The target is a bacterial DUF1508 domain-containing protein.

Target sequence: MSWSYKIKSGTFWISPQSNGRYLLSINNQALGSYHSPQSAADDVYQCATGYDAWDNKGSCLEPTDLSEWNTHAR

Starting binder: MTEEEKNEKMSDMMLDLHDKMFNFVDKIKAAGADKEQAKEYVEKFEPAVLRTIESYGFAFTEEEKKNAFDFMVMMSKDLIKVDLGIDLN

A model of the two together, with the target as the first chain:
């Protein structure tokens, strides 16, 4: 299962990796590897992604958690 | 093109590429493919990724297109291992 969340400057993706972790990316730029998709979503909410355009925008009011993301089931 | 228009095109391209990847992995699963067959499927997927990226090619540099290609191939092999247990690396 993968998740996406569209923002003004691109689309965040949370994607399963072959090592059992989850990759957070913005478009095709890898940002971090996480033990769970919820942990990646938490970093987006906390403006702690390493993507400065998002992290410096002044407030991180949404998405609050993974439930606000679009899901891509398999 | 404006920066906003370029960002929208990148988002559109990445959504299109992910959708193709999901459909591609579904085909491998439906075929009951073994490792050698899955490898052949990935070889067919790569030209499809390239064609999709080139359809957006006016918006992006050659480096951006290469990064998107490499990223999607890596993602596809990861998804095949996660969903099907087949390691193509």
């Amino acid at each position: 299962m993968s998740w996406s969340y569209k923002i003004k400057s691109g689309t965040f993706w949370i994607s399963p990796q072959s090592n059992g972790r989850y990759l957070l990316s913005i478009n095709n730029q890898a940002l971090g590897s996480y033990h769970s998709p919820q942990s990646a979503a938490d970093d987006v909410y906390q403006c702690a992604t390493g993507y400065d355009a998002w992290d410096n925008k002044g407030s991180c009011l949404e998405p609050t958690d993974l439930s606000e993301w679009n899901t891509h089931a398999r | 093109m404006t920066e906003e228009e370029k960002n929208e095109k990148m988002s559109d391209m990445m959504l299109d590429l992910h959708d193709k990847m999901f459909n591609f992995v579904d085909k491998i699963k439906a075929a009951g493919a073994d490792k050698e067959q899955a490898k052949e499927y990935v070889e067919k997927f790569e030209p499809a990724v390239l064609r999709t990226i080139e359809s957006y090619g006016f918006a992006f540099t050659e480096e951006e297109k290469k990064n998107a290609f490499d990223f999607m191939v890596m993602m596809s092999k990861d998804l095949i291992k996660v969903d099907l247990g087949i390691d193509l690396n």

Every structure and every effect on binding described here is a computational prediction, not a measurement.

## Candidate 1: positions 15, 26, 71 and 81

The mutations are L15->Q/D26->Y/F71->M/K81->Y. In the starting binder, L15 rests on the target's W13, D26 on its R74, F71 on its L23, S25 and N28, and K81 on its S18.

In a few words, the prediction is much worse. No reliable pose emerges, so there are no new contacts to read and no way to single out a culprit.

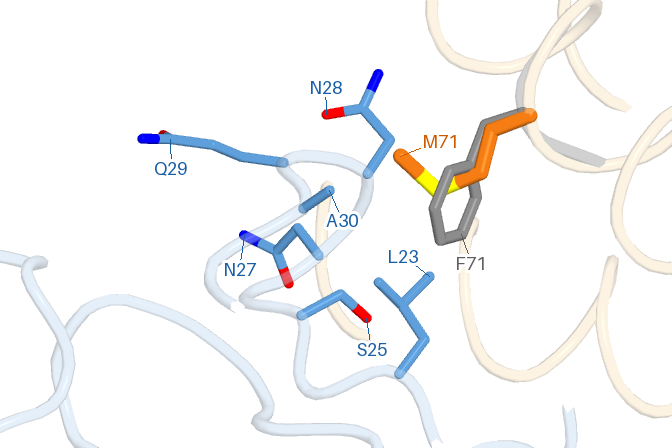
F71->M overlaid on the earlier pose near target L23, S25 and N28, with the old side chain in gray, the new one in orange and target residues in blue. These views use one predicted model apiece and draw its polar contacts as dashes; the text goes by what most predictions agree on, which may be fewer bonds.

## Candidate 2: position 15

L15->F puts an aromatic ring in place of the binder leucine that touches target W13.

With this mutation, the predicted interaction is essentially undisturbed. F15 keeps W13 and reaches target T11, while binder E8 loses its salt bridge to target K6. There seems to be room for a ring, but no net reward.

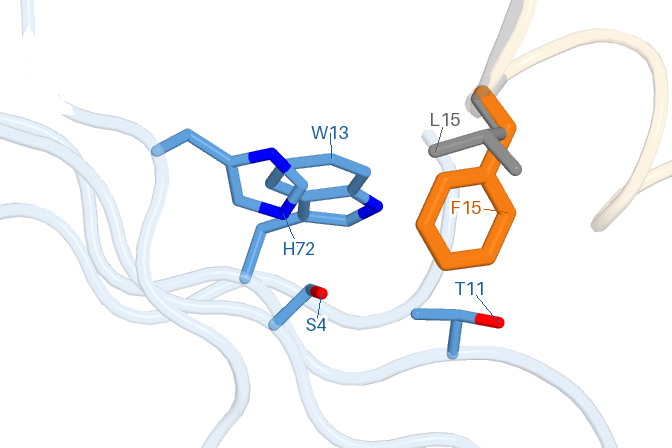
L15->F beside target T11 and W13.

## Candidate 3: positions 15, 22, 68 and 81

Next comes L15->F/F22->E/A68->R/K81->Y. Binder L15 and K81 touch target W13 and S18, F22 lies against target S2, H72 and R74, and A68 grazes target N28.

The modelled effect on binding is unfavorable. F15 spreads further, Y81 keeps S18, and new hydrogen bonds run from E22 to the backbone of target A73 and R74, and from R68 to that of N27. But position 22 gives up S2 and H72, and binder K29 ends up near the like-charged R74. Polar contacts may not repay the lost aromatic packing, though the mutations can't be separated.

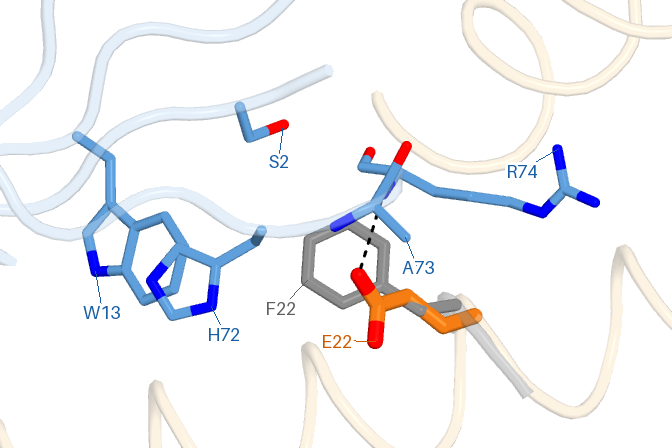
F22->E among target S2, H72, A73 and R74.

## Candidate 4: position 4

E4->T changes a glutamate in the binder's first helix that only brushes target K8.

The binder bearing it is predicted to stick about as well as the parent sequence. T4 makes no lasting contact, suggesting that the negative charge here contributes little.

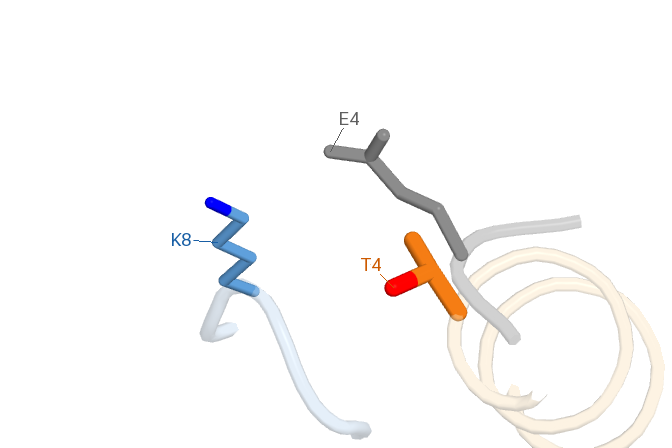
E4->T near target K8.

## Candidate 5: position 78

D78->N removes a charge from the binder's third helix, where D78 sits against target Q17 and S18 and hydrogen-bonds to S18.

Predicted binding holds steady. N78 stays on Q17 but lets go of S18, so that hydrogen bond looks dispensable, perhaps because water easily replaces it.

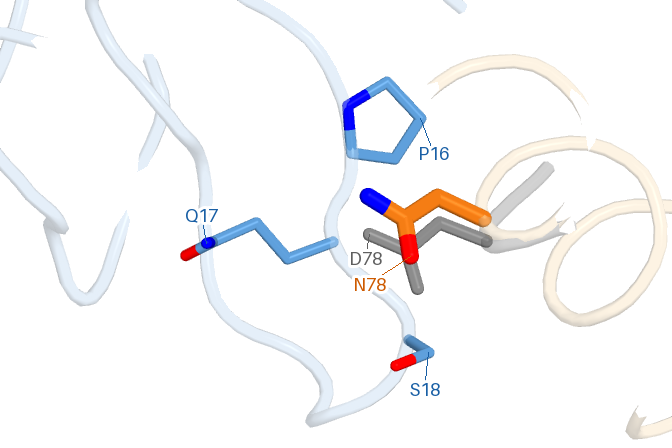
D78->N beside target Q17 and S18.

## Candidate 6: position 75

M75->L swaps one hydrophobic side chain for another where the binder's third helix meets target S15.

If I had to sum up the prediction in a word, it would be better. L75 only skims target S15 and L23, while binder D83 gains a salt bridge to target R74. The local contacts don't explain the gain, although leucine's lower flexibility could help. This becomes the parent sequence.

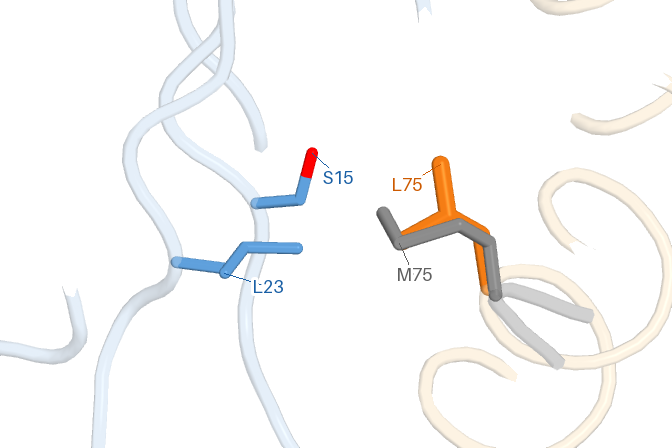
M75->L near target S15 and L23.

## Candidate 7: positions 6, 15, 68 and 71

This candidate adds K6->R/L15->M/A68->S/F71->M. Binder K6 has no regular partner, L15 touches target W13, A68 grazes target N28, and F71 covers target L23, S25 and N28.

Together, these mutations reinforce the predicted interaction. R6 stays unengaged, M15 adds target H72, and S68 hydrogen-bonds to N28. M71 leaves L23 and lies along target S25, N28, Q29 and A30. Binder M10 also reaches N28 and binder S11 gains hydrogen bonds, though the D83 salt bridge goes.

A closer fit around N28 is a plausible cause, but no single mutation can take the credit. The whole set joins the parent sequence.

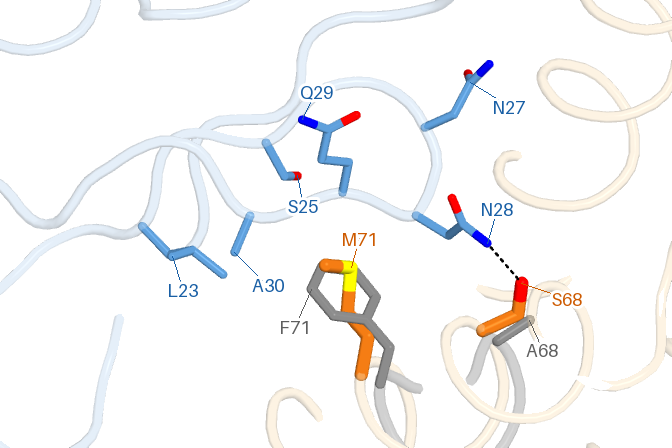
F71->M and A68->S around target S25, N28, Q29 and A30.

## Candidate 8: position 67

N67->R lengthens a side chain on the binder's third helix that makes only glancing contact with target N28.

The computed effect on binding is favorable. R67 settles against N28, even as binder S11 loses its recently gained hydrogen bonds and M15 leaves target H72. Arginine's reach probably helps cover this loop residue, and no salt bridge appears to be involved. R67 is carried forward.

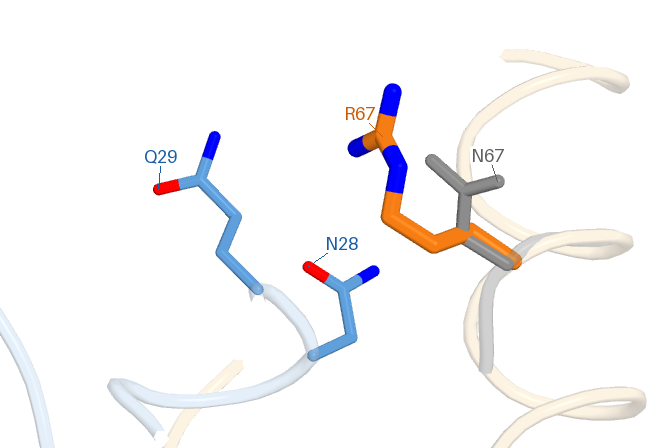
N67->R beside target N28 and Q29.

## Candidate 9: position 78

D78->H places a ring where the binder's aspartate touches target Q17 and hydrogen-bonds to S18.

This binder is expected to stick less well than the parent sequence. H78 keeps only Q17, and binder V82 comes off target P16. Asparagine lost S18 without penalty, so the likelier problem is histidine's bulk unsettling this end of the helix.

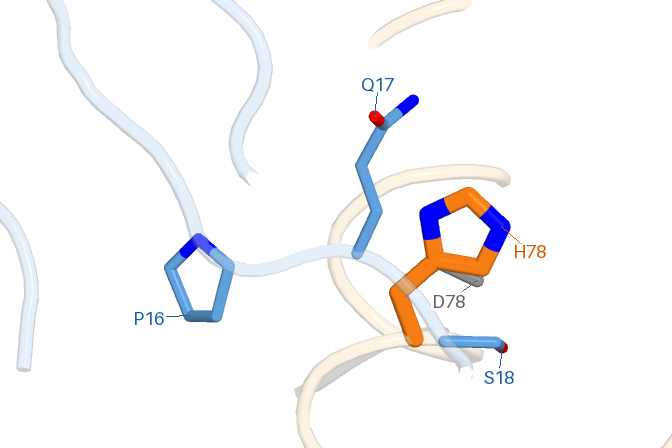
D78->H near target P16, Q17 and S18.

## Candidate 10: positions 7, 22, 64 and 75

Here we have N7->F/F22->L/E64->D/L75->R. Binder N7 touches target S9, F22 now nestles against target S2, W13 and H72, E64 makes a backbone hydrogen bond with target N28, and L75 sits on target S15.

Binding drops sharply in the model. F7 adds a backbone hydrogen bond with target N27, D64 keeps the one with N28, and R75 reaches target W13 and hydrogen-bonds to S25. L22, however, merely brushes target H72 and R74. Losing the ring and pushing a charge toward W13 are both plausible costs.

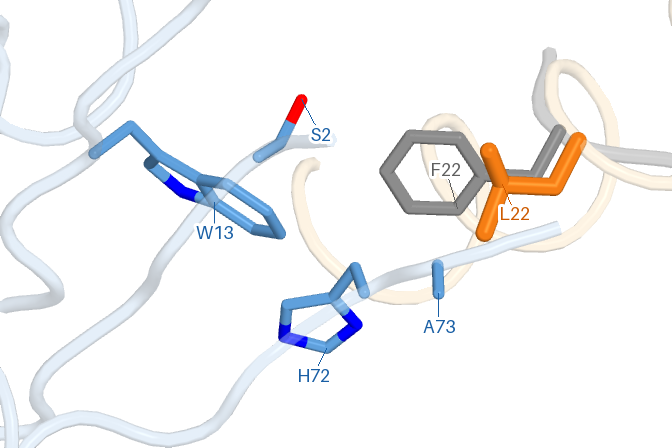
F22->L among target S2, W13 and H72.

## Candidate 11: positions 22, 26, 71 and 75

The set is F22->L/D26->E/M71->H/L75->Y. Binder F22 contacts target S2, W13 and H72, D26 forms a salt bridge with target R74, M71 spans target N28 to A30, and L75 touches target S15.

In short, the prediction is far worse. L22 loses S2 and W13, E26 touches R74 without the salt bridge, and H71 retains only N28. Y75 keeps S15 and hydrogen-bonds to S2, which apparently can't offset losses on both binding helices.

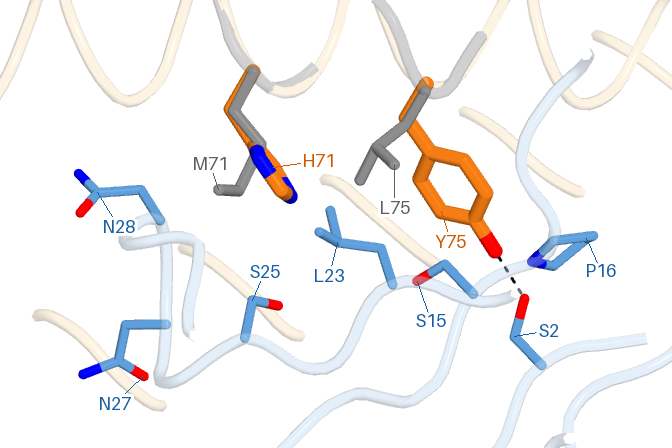
M71->H and L75->Y near target S2, S15 and N28.

## Candidate 12: position 64

E64->D shortens the binder residue that shares a backbone hydrogen bond with target N28.

The mutation leaves the modelled interaction about where it was. D64 keeps the bond, as one might expect of a main-chain contact. It is therefore unlikely to explain candidate 10's drop by itself.

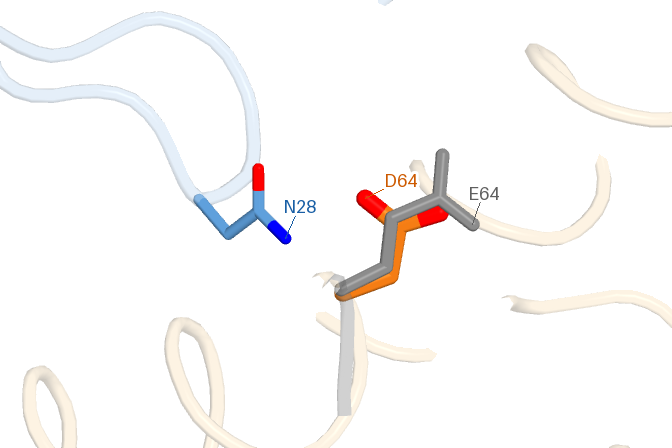
E64->D beside target N28.

## Candidate 13: positions 18, 22, 64 and 83

This one combines H18->F/F22->Y/E64->D/D83->E. Binder H18 leans on target W13, F22 on target S2, W13 and H72, E64 bonds with target N28, and D83 just reaches target R74.

The predicted effect is strongly unfavorable. F18 and D64 keep their partners, and E83 grazes target M1 and R74. Y22 hydrogen-bonds to S2 but leaves W13 and H72, and binder V82 loses target P16. The added hydroxyl may draw the ring out of place, though F18 could also be responsible.

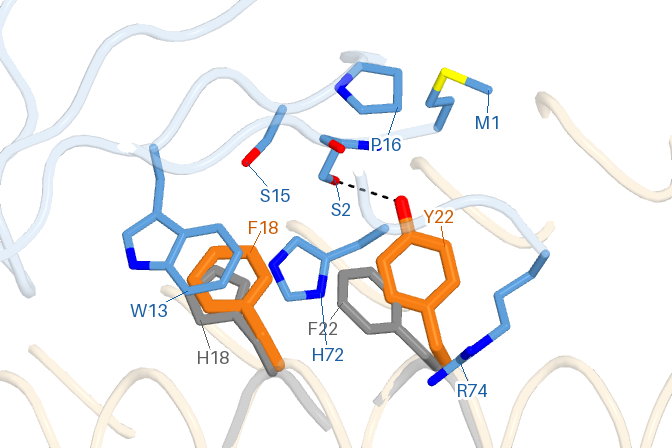
F22->Y and H18->F around target S2, W13 and H72.

## Candidate 14: positions 10, 18, 26 and 82

The mutations are M10->S/H18->E/D26->W/V82->I. Binder M10 lies on target N27 and N28, H18 on target W13 and V82 on target P16, while D26 pairs with target R74.

This binder is predicted to hold on far less well than the parent sequence. It adopts a different pose, with W26 on target A30 and L31, and S10, E18 and I82 without stable partners. Changing so many anchors at once probably leaves too little to hold the original arrangement.

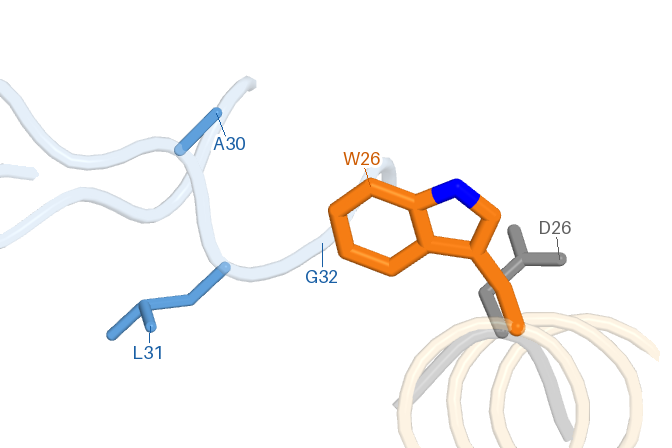
D26->W near target A30 and L31, with the old binder overlaid on the new pose.

## Candidate 15: position 76

S76->A removes a hydroxyl from the binder's third helix, at a residue with no consistent target contact.

Computed binding stays level. A76 is likewise uninvolved, so the hydroxyl seems unimportant to the interface.

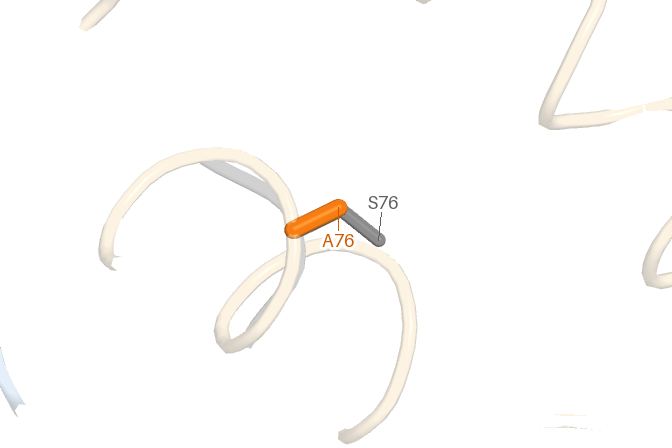
S76->A, with no target residue close enough to show.

## Candidate 16: position 51

R51->E reverses a charge on the binder's second helix, where R51 has no lasting contact with the target.

In a word, the prediction is neutral. E51 finds no partner either, and is presumably too remote for its charge to matter.

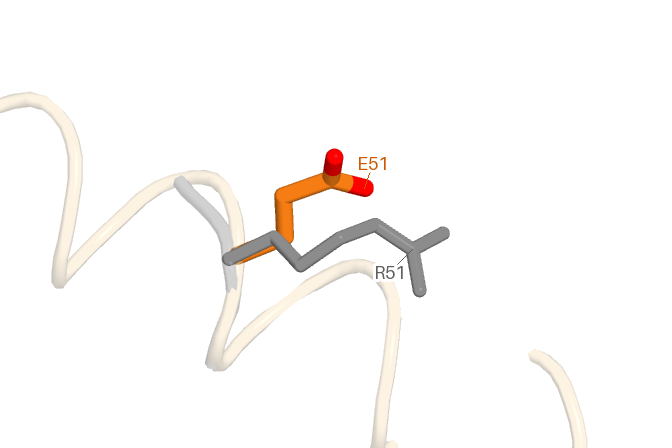
R51->E, with no target residue near enough to draw.

## Candidate 17: positions 10, 15, 26 and 71

Now consider M10->F/M15->I/D26->N/M71->S. Binder M10 touches target N27 and N28, M15 touches target W13, D26 pairs with target R74, and M71 runs along target N28 to A30.

These mutations badly undermine the predicted interaction. F10 and I15 keep their partners. N26 can't form the salt bridge, although binder D83 picks one up with R74. S71 hardly reaches N28, and binder L75 and V82 come off target S15 and P16. Shrinking position 71 may deprive the third helix of support, but that change isn't tested alone.

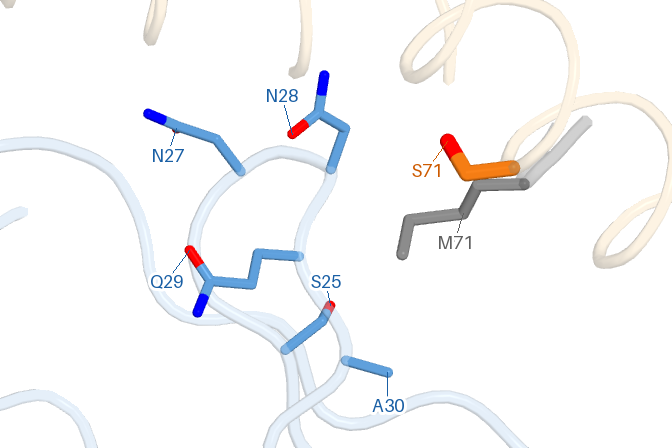
M71->S near target N28, Q29 and A30.

## Candidate 18: position 14

M14->S puts a small polar residue in the binder's first helix, where methionine lies against target N27 and N28.

The effect on modelled binding is highly unfavorable. S14 hydrogen-bonds to target W13 but abandons the loop. Binder M10, E64 and R67 all lose their contacts with N28, although S68 now rests on it. Since one mutation does all this, M14 probably seats the loop against both helices.

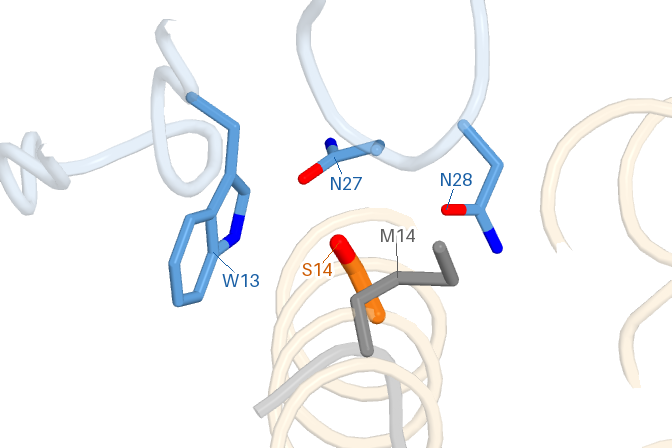
M14->S among target W13, N27 and N28.

## Candidate 19: position 83

D83->E lengthens a binder acid that sits at the fringe of target R74.

The resulting binder is expected to stick about as well as the parent sequence. E83 only skims target M1 and R74, and a salt bridge between binder E4 and target K8 brings no clear benefit. With both E64->D and D83->E tolerated alone, suspicion in candidate 13 shifts toward positions 18 and 22.

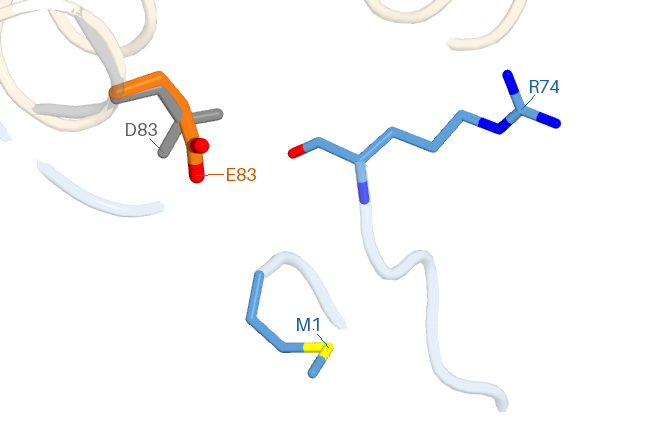
D83->E near target M1 and R74.

## What this target wants

The best design is candidate 8, carrying K6->R/L15->M/N67->R/A68->S/F71->M/M75->L. It has a confidently modelled interface and is predicted to bind far better than the starting binder.

Final sequence: MTEEERNEKMSDMMMDLHDKMFNFVDKIKAAGADKEQAKEYVEKFEPAVLRTIESYGFAFTEEEKKRSFDMMVMLSKDLIKVDLGIDLN

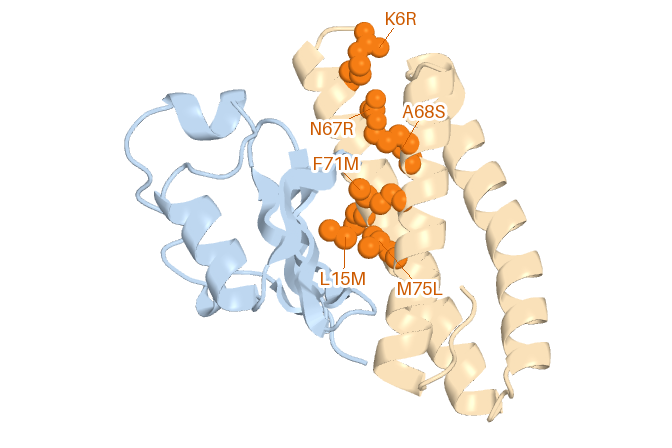
The final complex, with the target in pale blue, the binder in pale orange and side chains that differ from the start as orange spheres.

Above all, the predictions favor enclosing the target's N27 and N28 loop. On the binder, that means a long hydrophobic side chain at 14, supported by M10, and arginine's reach at 67. The hydrogen-bonding S68, flexible M71 and backbone bond at 64 complete the surround, though their separate contributions are unknown.

Around target W13, the favored binder residues are a hydrophobic one at 15, histidine at 18 and phenylalanine at 22. Every candidate that replaces F22 is predicted to bind worse, but each carries other mutations too. The same caution applies to D26, the partner of target R74. Along target S15 to S18, the predictions favor leucine at binder position 75 and a compact aspartate or asparagine at 78, with V82 left resting on P16.

The changes to avoid are shrinking binder M14, putting histidine at 78 and, more tentatively, trading close packing for new hydrogen bonds. Single mutations at the binder's peripheral positions 4, 51, 76 and 83 make little predicted difference.